# Substitutions in a minibinder against a Thalassobaculum PAS domain-containing protein

Target sequence: MPTVPSQYLDDIDPDNPPHVAGSVGGNIVEIADPGRWYRAQHDFKAWFDRHAVAGFLPPGTPIDRLARHLGHVHKLEVGRDGEDFRYRIYGNLIAAEANMRMQGRWVSELPEPTRGIFLAHYRALLAAPRLFIGELRYVGDAMSHPVWYRAEAPIGMPETGMLGVIVLTRPTDLDEDPETESPPPRG

Starting binder sequence: MEEEEDEEKKRELREELYELFERFGYDFESIEDSIEQMSIKELESSIDFLEQYIDYDLDDYPNFAER

Predicted complex (target, then binder):
């Protein structure tokens, strides 16, 4: 098990995360209208547009414009058979807000319903790699953070396909951006 | 007094973050203004993220400068 760094985190049990305790399902939906994006999603797209080659972030792409968002970024590696995905870097603010740390762990190790949602999503992204900007929306009762915004980009090259994915994500109810041009998320 | 302690802590964290960026060959001049505006929480989280890269031997480490 990797060492759990940072003063932001307590020891976390990935089998019992509080943010999904009441969840019976959910969905990841694309938000195609940039007028509905949060500032961090705009920053992610600007970073992607700056560095992408043929729709991919090459391995070694600098994270320069994402520097202030790194606590809400994680990076996954595509598994050998393309069926599972491994968290290589897991932002400590995501870990605190999800009460769960998955660094070094596989998506298949997540509790349901999150496991099924993310496996299906990342397999679809592997099959058709592209920039994705949208939201994860949980269904259920008494959830702390039922909606998380997301921005995702494939890491790789046209000749290799997607080798990994970098993801920026944050609960919409915790976004501190006061800008009026970012409308509240709608369910 | 709290304000002075926060500014000193930010200065120390920015120095650490700049050292990490320099280690990876990052051109921080293009993002220096953004770094100067980061909160303590943002600075600590960014340092943690970059230290995870150092702790893991990742083939596609995106910010590692070539020599």

All structures and binding outcomes described here were computed, and none was measured.

## The third helix and its surroundings

The first candidate carried L50R in the binder's third helix, where leucine had rested against target I63. The result was a large loss of predicted affinity, and the starting design was kept. No reliable complex emerged, plausibly because a long, charged side chain is poorly accommodated beside a hydrophobic one.

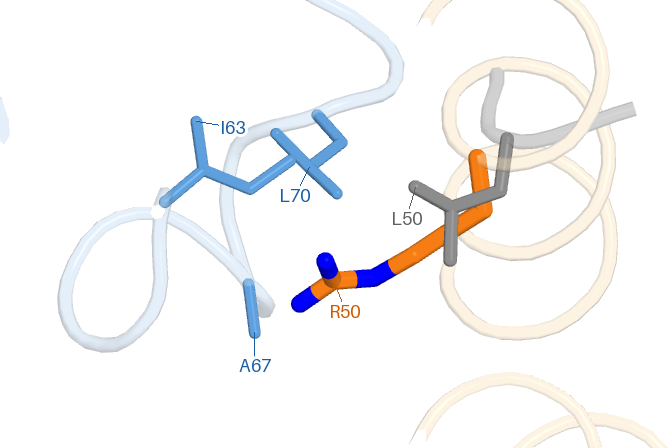
L50R near target I63, A67 and L70, with the old side chain in gray, the new one in orange and target residues in blue. Each close-up shows one of several predicted models, with close polar atoms joined by dashes; some don't hold up in repeat predictions, and the text doesn't count them.

The next candidate combined S45G, Q52N, D60L and N63P. Binder S45 had hydrogen-bonded to target N92 and touched L93, while Q52 had lain against target I89 and Q103, hydrogen-bonding to Q103 and the Y90 backbone. Binder D60 had formed a salt bridge with target K75, and N63 had grazed target G60. Relative to the starting design, modelled binding deteriorated. The binder shifted and its D48 met target Y8, but the substituted residues made faint contacts at most. The lost polar bonds may explain the decline, although no single substitution could be blamed.

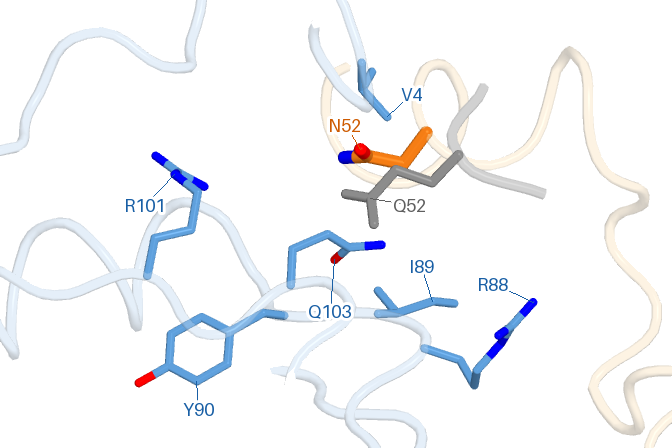
Q52N amid target R88, I89, Y90 and Q103.

Y26F, Q52L, D60E and P62S again altered the binder's polar contacts at Q52 and D60. Binder Y26 had leaned on target P62, whereas the binder's own P62 had no stable partner. This variant's predicted grip was far looser than before, with no convincing placement on the target. Leucine cannot reproduce glutamine's side-chain hydrogen bonds, which was one possible cause among several.

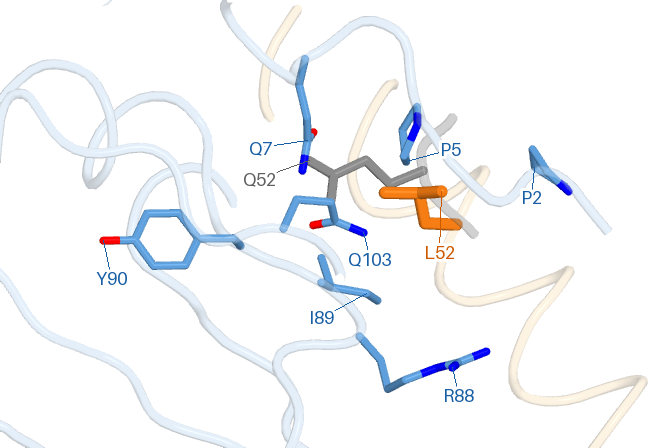
Q52L with target R88, I89, Y90 and Q103.

Another candidate joined F21I, M38T, Y53F and N63S. Binder F21 had touched target A67, M38 had covered target A67 and R68, Y53 had met target I89, and N63 had been peripheral. Next to the starting design, it was predicted to bind much worse. Its position could not be established, though smaller side chains at 21 and 38 may have left target A67 poorly covered.

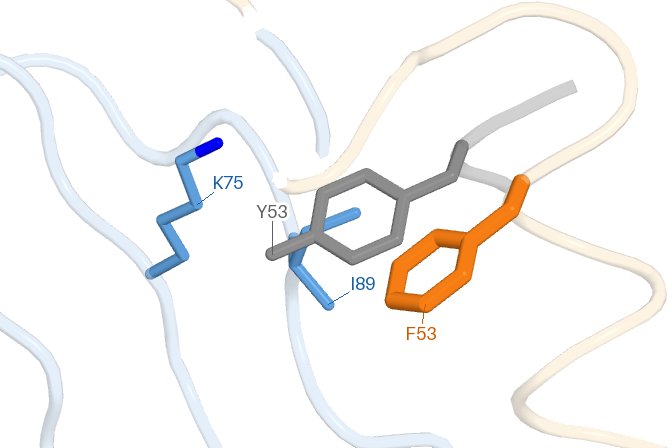
Y53F beside target K75 and I89.

Q52H alone exchanged the binder glutamine that had linked target I89, Y90 and Q103. Predicted affinity fell sharply, and no dependable complex was obtained. Histidine can form hydrogen bonds, but its rigid ring probably could not present them where the flexible amide had.

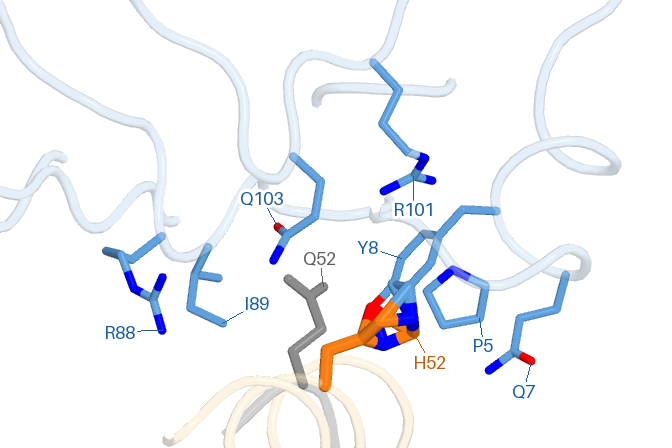
Q52H among target R88, I89, R101 and Q103.

## The second helix and the adjoining loop

I31R replaced an isoleucine in the binder's second helix that had sat against target D64. Relative to the starting design, predicted binding improved greatly, and this candidate became the best design so far. The arginine formed a salt bridge with target D64 and lay along target R65 despite their like charges. Giving the aspartate a charged partner probably drove the gain.

The binder also settled differently. Its Y53 reached target I63 and hydrogen-bonded to the T61 backbone, its D48 took over from S45 in bonding to target N92, and its Q52 released the target Y90 backbone.

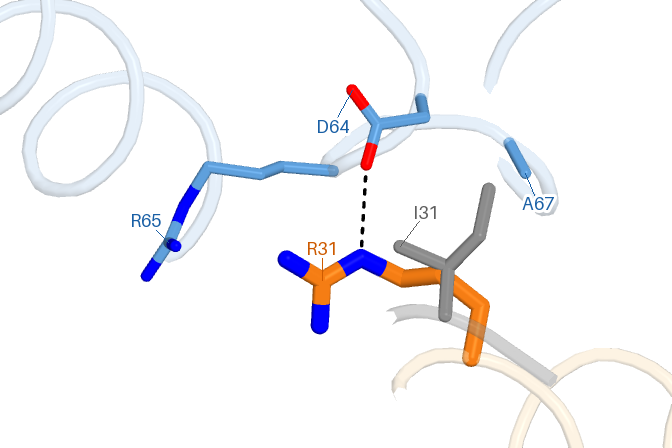
I31R beside target D64, R65 and A67.

On this new background came M38Y, L50D, D57S and R67H. Binder M38 had covered target A67 and R68, L50 had lain against target L70, and D57 and R67 had only brushed target K75 and W106, respectively. The candidate's computed hold was far looser than that of the best design so far, and its placement was uncertain. A charge at position 50 was again a plausible cause, though it was not isolated here.

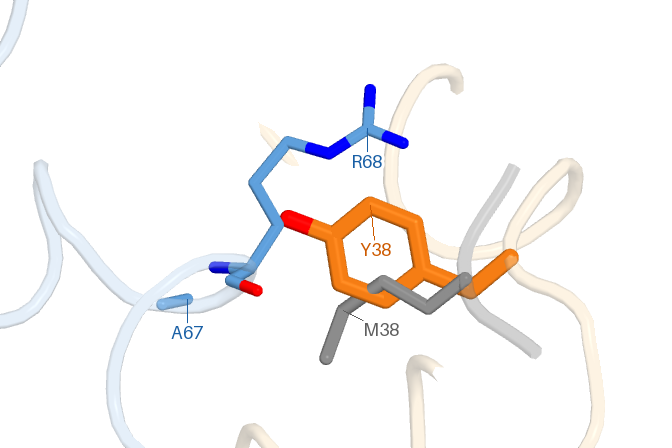
M38Y near target A67 and R68, with the variant superimposed on the earlier design's pose.

## The face of the third helix and the flanking contacts

F49L altered the binder phenylalanine seated among target I63, L70, V73 and I89. Next to the best design so far, the variant was expected to bind much worse, and it yielded no credible complex. Leucine is also hydrophobic, so this patch appeared to require the size and flat shape of the ring as well.

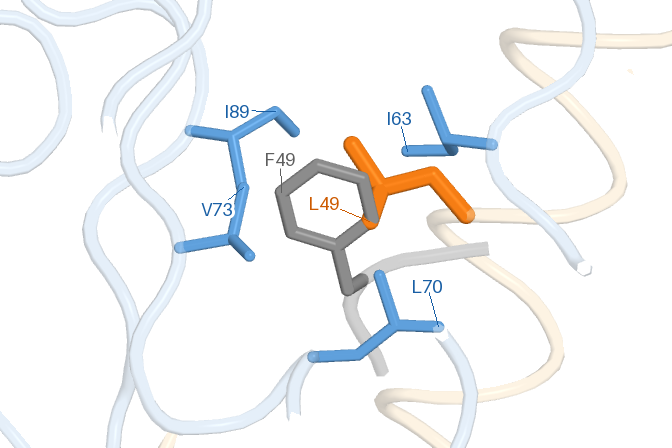
F49L among target I63, L70, V73 and I89.

Q52N, now on its own, shortened the binder residue that had touched target I89 and hydrogen-bonded to Q103. A large loss of predicted affinity followed, with no trustworthy binding arrangement. Because asparagine retains the amide but is one methylene shorter, reach seemed to matter as well as chemistry.

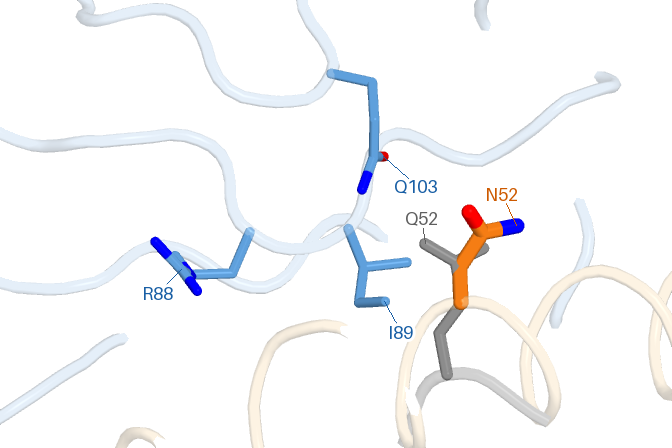
Q52N with target R88, I89 and Q103.

The following candidate carried R31W, Q52V, N63D and R67D. Binder R31 had paired with target D64 and Q52 with target Q103, while N63 and R67 had made little or no contact. Relative to the best design so far, modelled binding deteriorated severely. No reliable pose was found. Tryptophan could not supply the salt bridge, nor valine the hydrogen bond, and either loss might have sufficed.

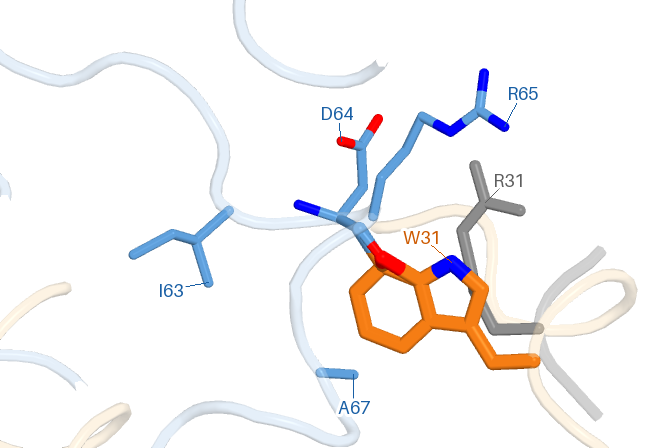
R31W near target I63, D64, R65 and A67.

Y26F, R31K, E42Q and R67A were then combined. Binder Y26 had rested on target P62 and D64 and hydrogen-bonded to the I63 backbone. Binder R31 and E42 had formed salt bridges with target D64 and R68, respectively, and R67 had skimmed target W106. The predicted grip was much looser than before, and the complex could not be modelled with confidence. Removing a hydroxyl and a negative charge while shortening the residue at 31 may have weakened several polar links at once. Whether lysine alone could replace arginine remained unknown.

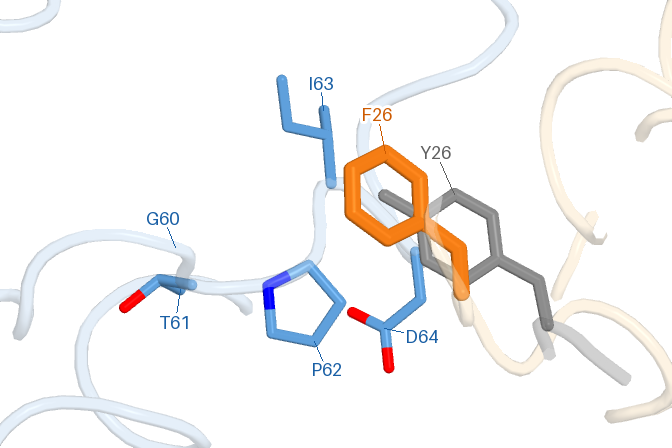
Y26F alongside target P62, I63 and D64.

## The loop after the third helix

K41Y, Q52H, D57W and R67H came next. Binder K41, D57 and R67 had lightly touched target L93, K75 and W106, respectively, while Q52 had engaged target I89 and Q103. Next to the best design so far, this candidate was predicted to bind far worse.

In a shifted pose, binder W57 lodged against target W47, I63, I89 and I166 and hydrogen-bonded with T61 and K75. Binder Y41 met target L93, and H67 bonded to target R86. However, H52 had no lasting partner, and the binder lost both the R31 salt bridge and the Y26 hydrogen bond. The new contacts apparently did not compensate for those displaced.

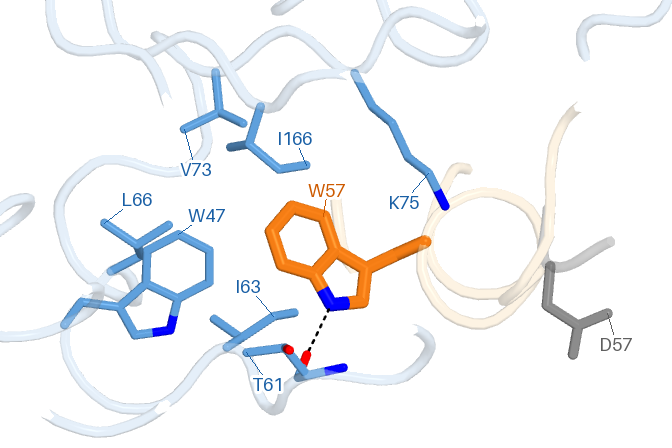
D57W among target W47, T61, I63, K75 and I166, with the earlier binder superimposed on the variant's pose.

Another candidate introduced S46A, I47V, Y56E and D59E. Binder S46 had touched target L70 and hydrogen-bonded to the A67 backbone, Y56 had lain on target R88 and I89, and I47 and D59 had lacked stable contacts. Predicted affinity rose, and all four substitutions were carried forward with I31R as the best design so far.

Binder E56 now lay against target P59, G60 and K75, forming a salt bridge with K75 and a hydrogen bond to the G60 backbone. Binder A46 kept the contact with target L70, while V47 and E59 remained unengaged. Elsewhere, binder L58 reached target M157 and binder P62 reached target E77. The new charge pair was the likeliest contributor, but Y56E was never tested alone.

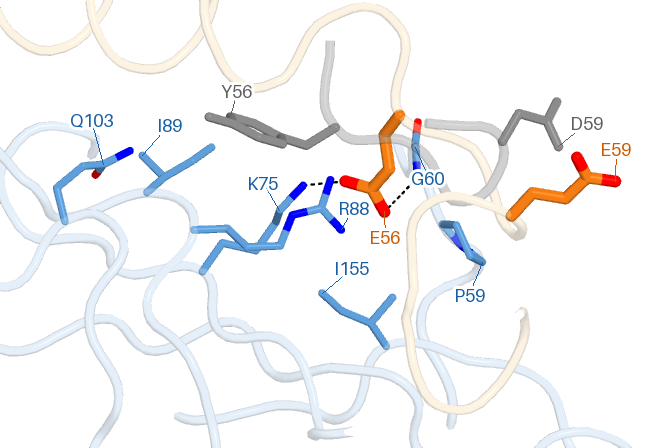
Y56E and D59E near target P59, G60, K75, R88 and I89.

Q37F, M38Y, E56M and D60T followed. Binder E56 had paired with target K75, and M38 had covered target A67 and R68. Binder Q37 had grazed target R68, and D60 had grazed target E77 and R88. Relative to the best design so far, computed binding deteriorated greatly. Binder Y38 added a hydrogen bond to the target R68 backbone, F37 stayed marginal and T60 had no stable partner. M56 turned to target R88 and I89, and in the altered pose binder R31 left target D64. Losing the salt bridges from 31 and 56 probably outweighed the added bond.

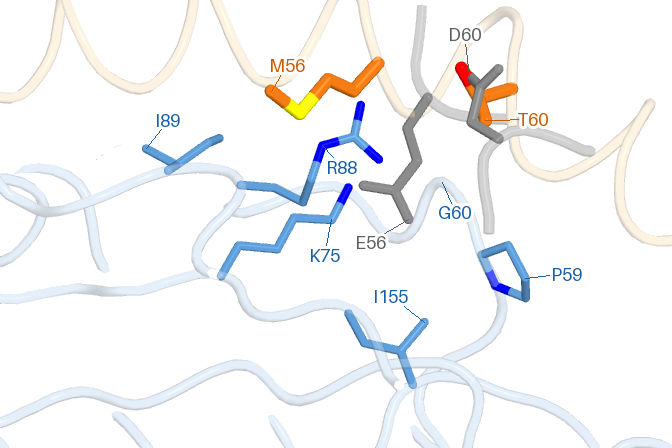
E56M and D60T near target G60, K75, R88 and I89.

## Positions along the third helix

Y53R replaced a binder tyrosine that had spanned target G60, T61, I63, K75 and I89 and hydrogen-bonded to the T61 backbone. The variant's predicted grip was about as tight as before, and it was not adopted. Arginine kept the backbone bond and the I89 contact, which may explain the tolerance. As the pose moved, binder S45 regained target N92 and L93, perhaps offsetting hydrogen bonds lost by binder Y26 and D48.

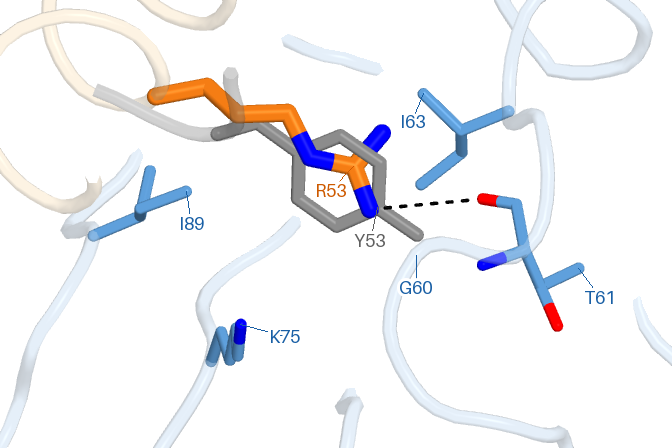
Y53R among target G60, T61, I63, K75 and I89.

S45G removed a binder side chain that had only brushed target L70, G71, N92 and L93. Next to the best design so far, the variant was predicted to bind about equally well, so serine was retained. Glycine made similarly faint contacts. Binder Q52 regained the target Y90 backbone, while binder Y26 and D48 lost hydrogen bonds. The serine therefore seemed dispensable in this background.

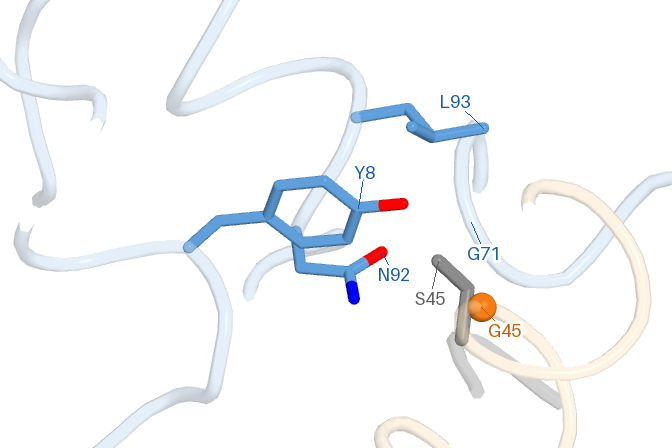
S45G near target Y8, G71, N92 and L93.

L50W enlarged the binder leucine that had rested against target L70. The outcome was a large loss of predicted affinity, and the substitution was dropped. Tryptophan scarcely reached L70, and the binder shifted so that its F21 left target D64 and its Y26 left target P62 and D64. Together with the charged variants, this suggested a site constrained in both size and polarity.

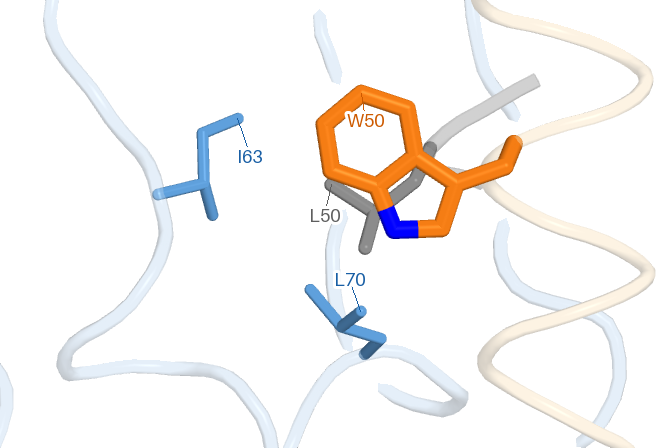
L50W beside target I63 and L70.

## The interface as a whole

The best design overall carried I31R, S46A, I47V, Y56E and D59E. It was predicted to bind far better than the starting design, through a confidently modelled interface.

Final binder sequence: MEEEEDEEKKRELREELYELFERFGYDFESREDSIEQMSIKELESAVDFLEQYIDEDLEDYPNFAER

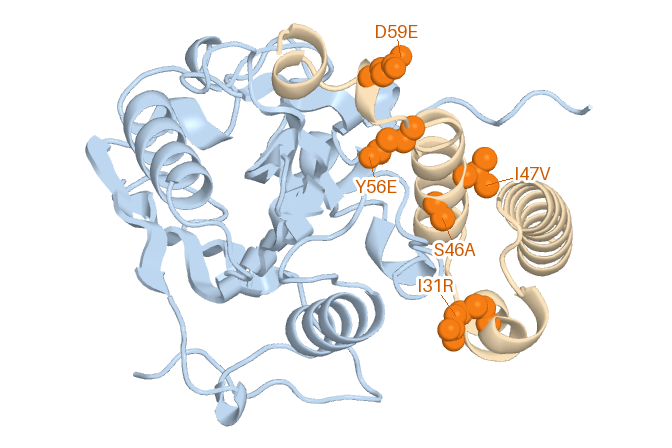
The final complex, with the target in pale blue, the binder in pale orange and side chains that differ from the start as orange spheres.

The predictions favored a hydrophobic center flanked by matched polar contacts. At the center, binder position 49 called for phenylalanine against target I63, L70, V73 and I89, and position 50 for a moderately sized nonpolar residue such as leucine. Position 52 favored glutamine, long and flexible enough to reach target Q103.

On the flanks, arginine at 31, opposite target D64, gave the clearest predicted gain. Glutamate at 56, opposite target K75, was also favored, though only on evidence from combined substitutions. Binder Y26, M38 and E42 engaged the target stretch from P62 to R68, and the binder's tail lay against target E77, R80, T160 and L163, but none of these contacts was tested singly. Position 45 tolerated glycine, and position 53 accepted an arginine that preserved the bond to the target T61 backbone.

The predictions argued against shrinking binder F49, placing charge or bulk at 50, and shortening or stiffening Q52. They also disfavored new contacts bought at the cost of the salt bridges to target D64 and K75.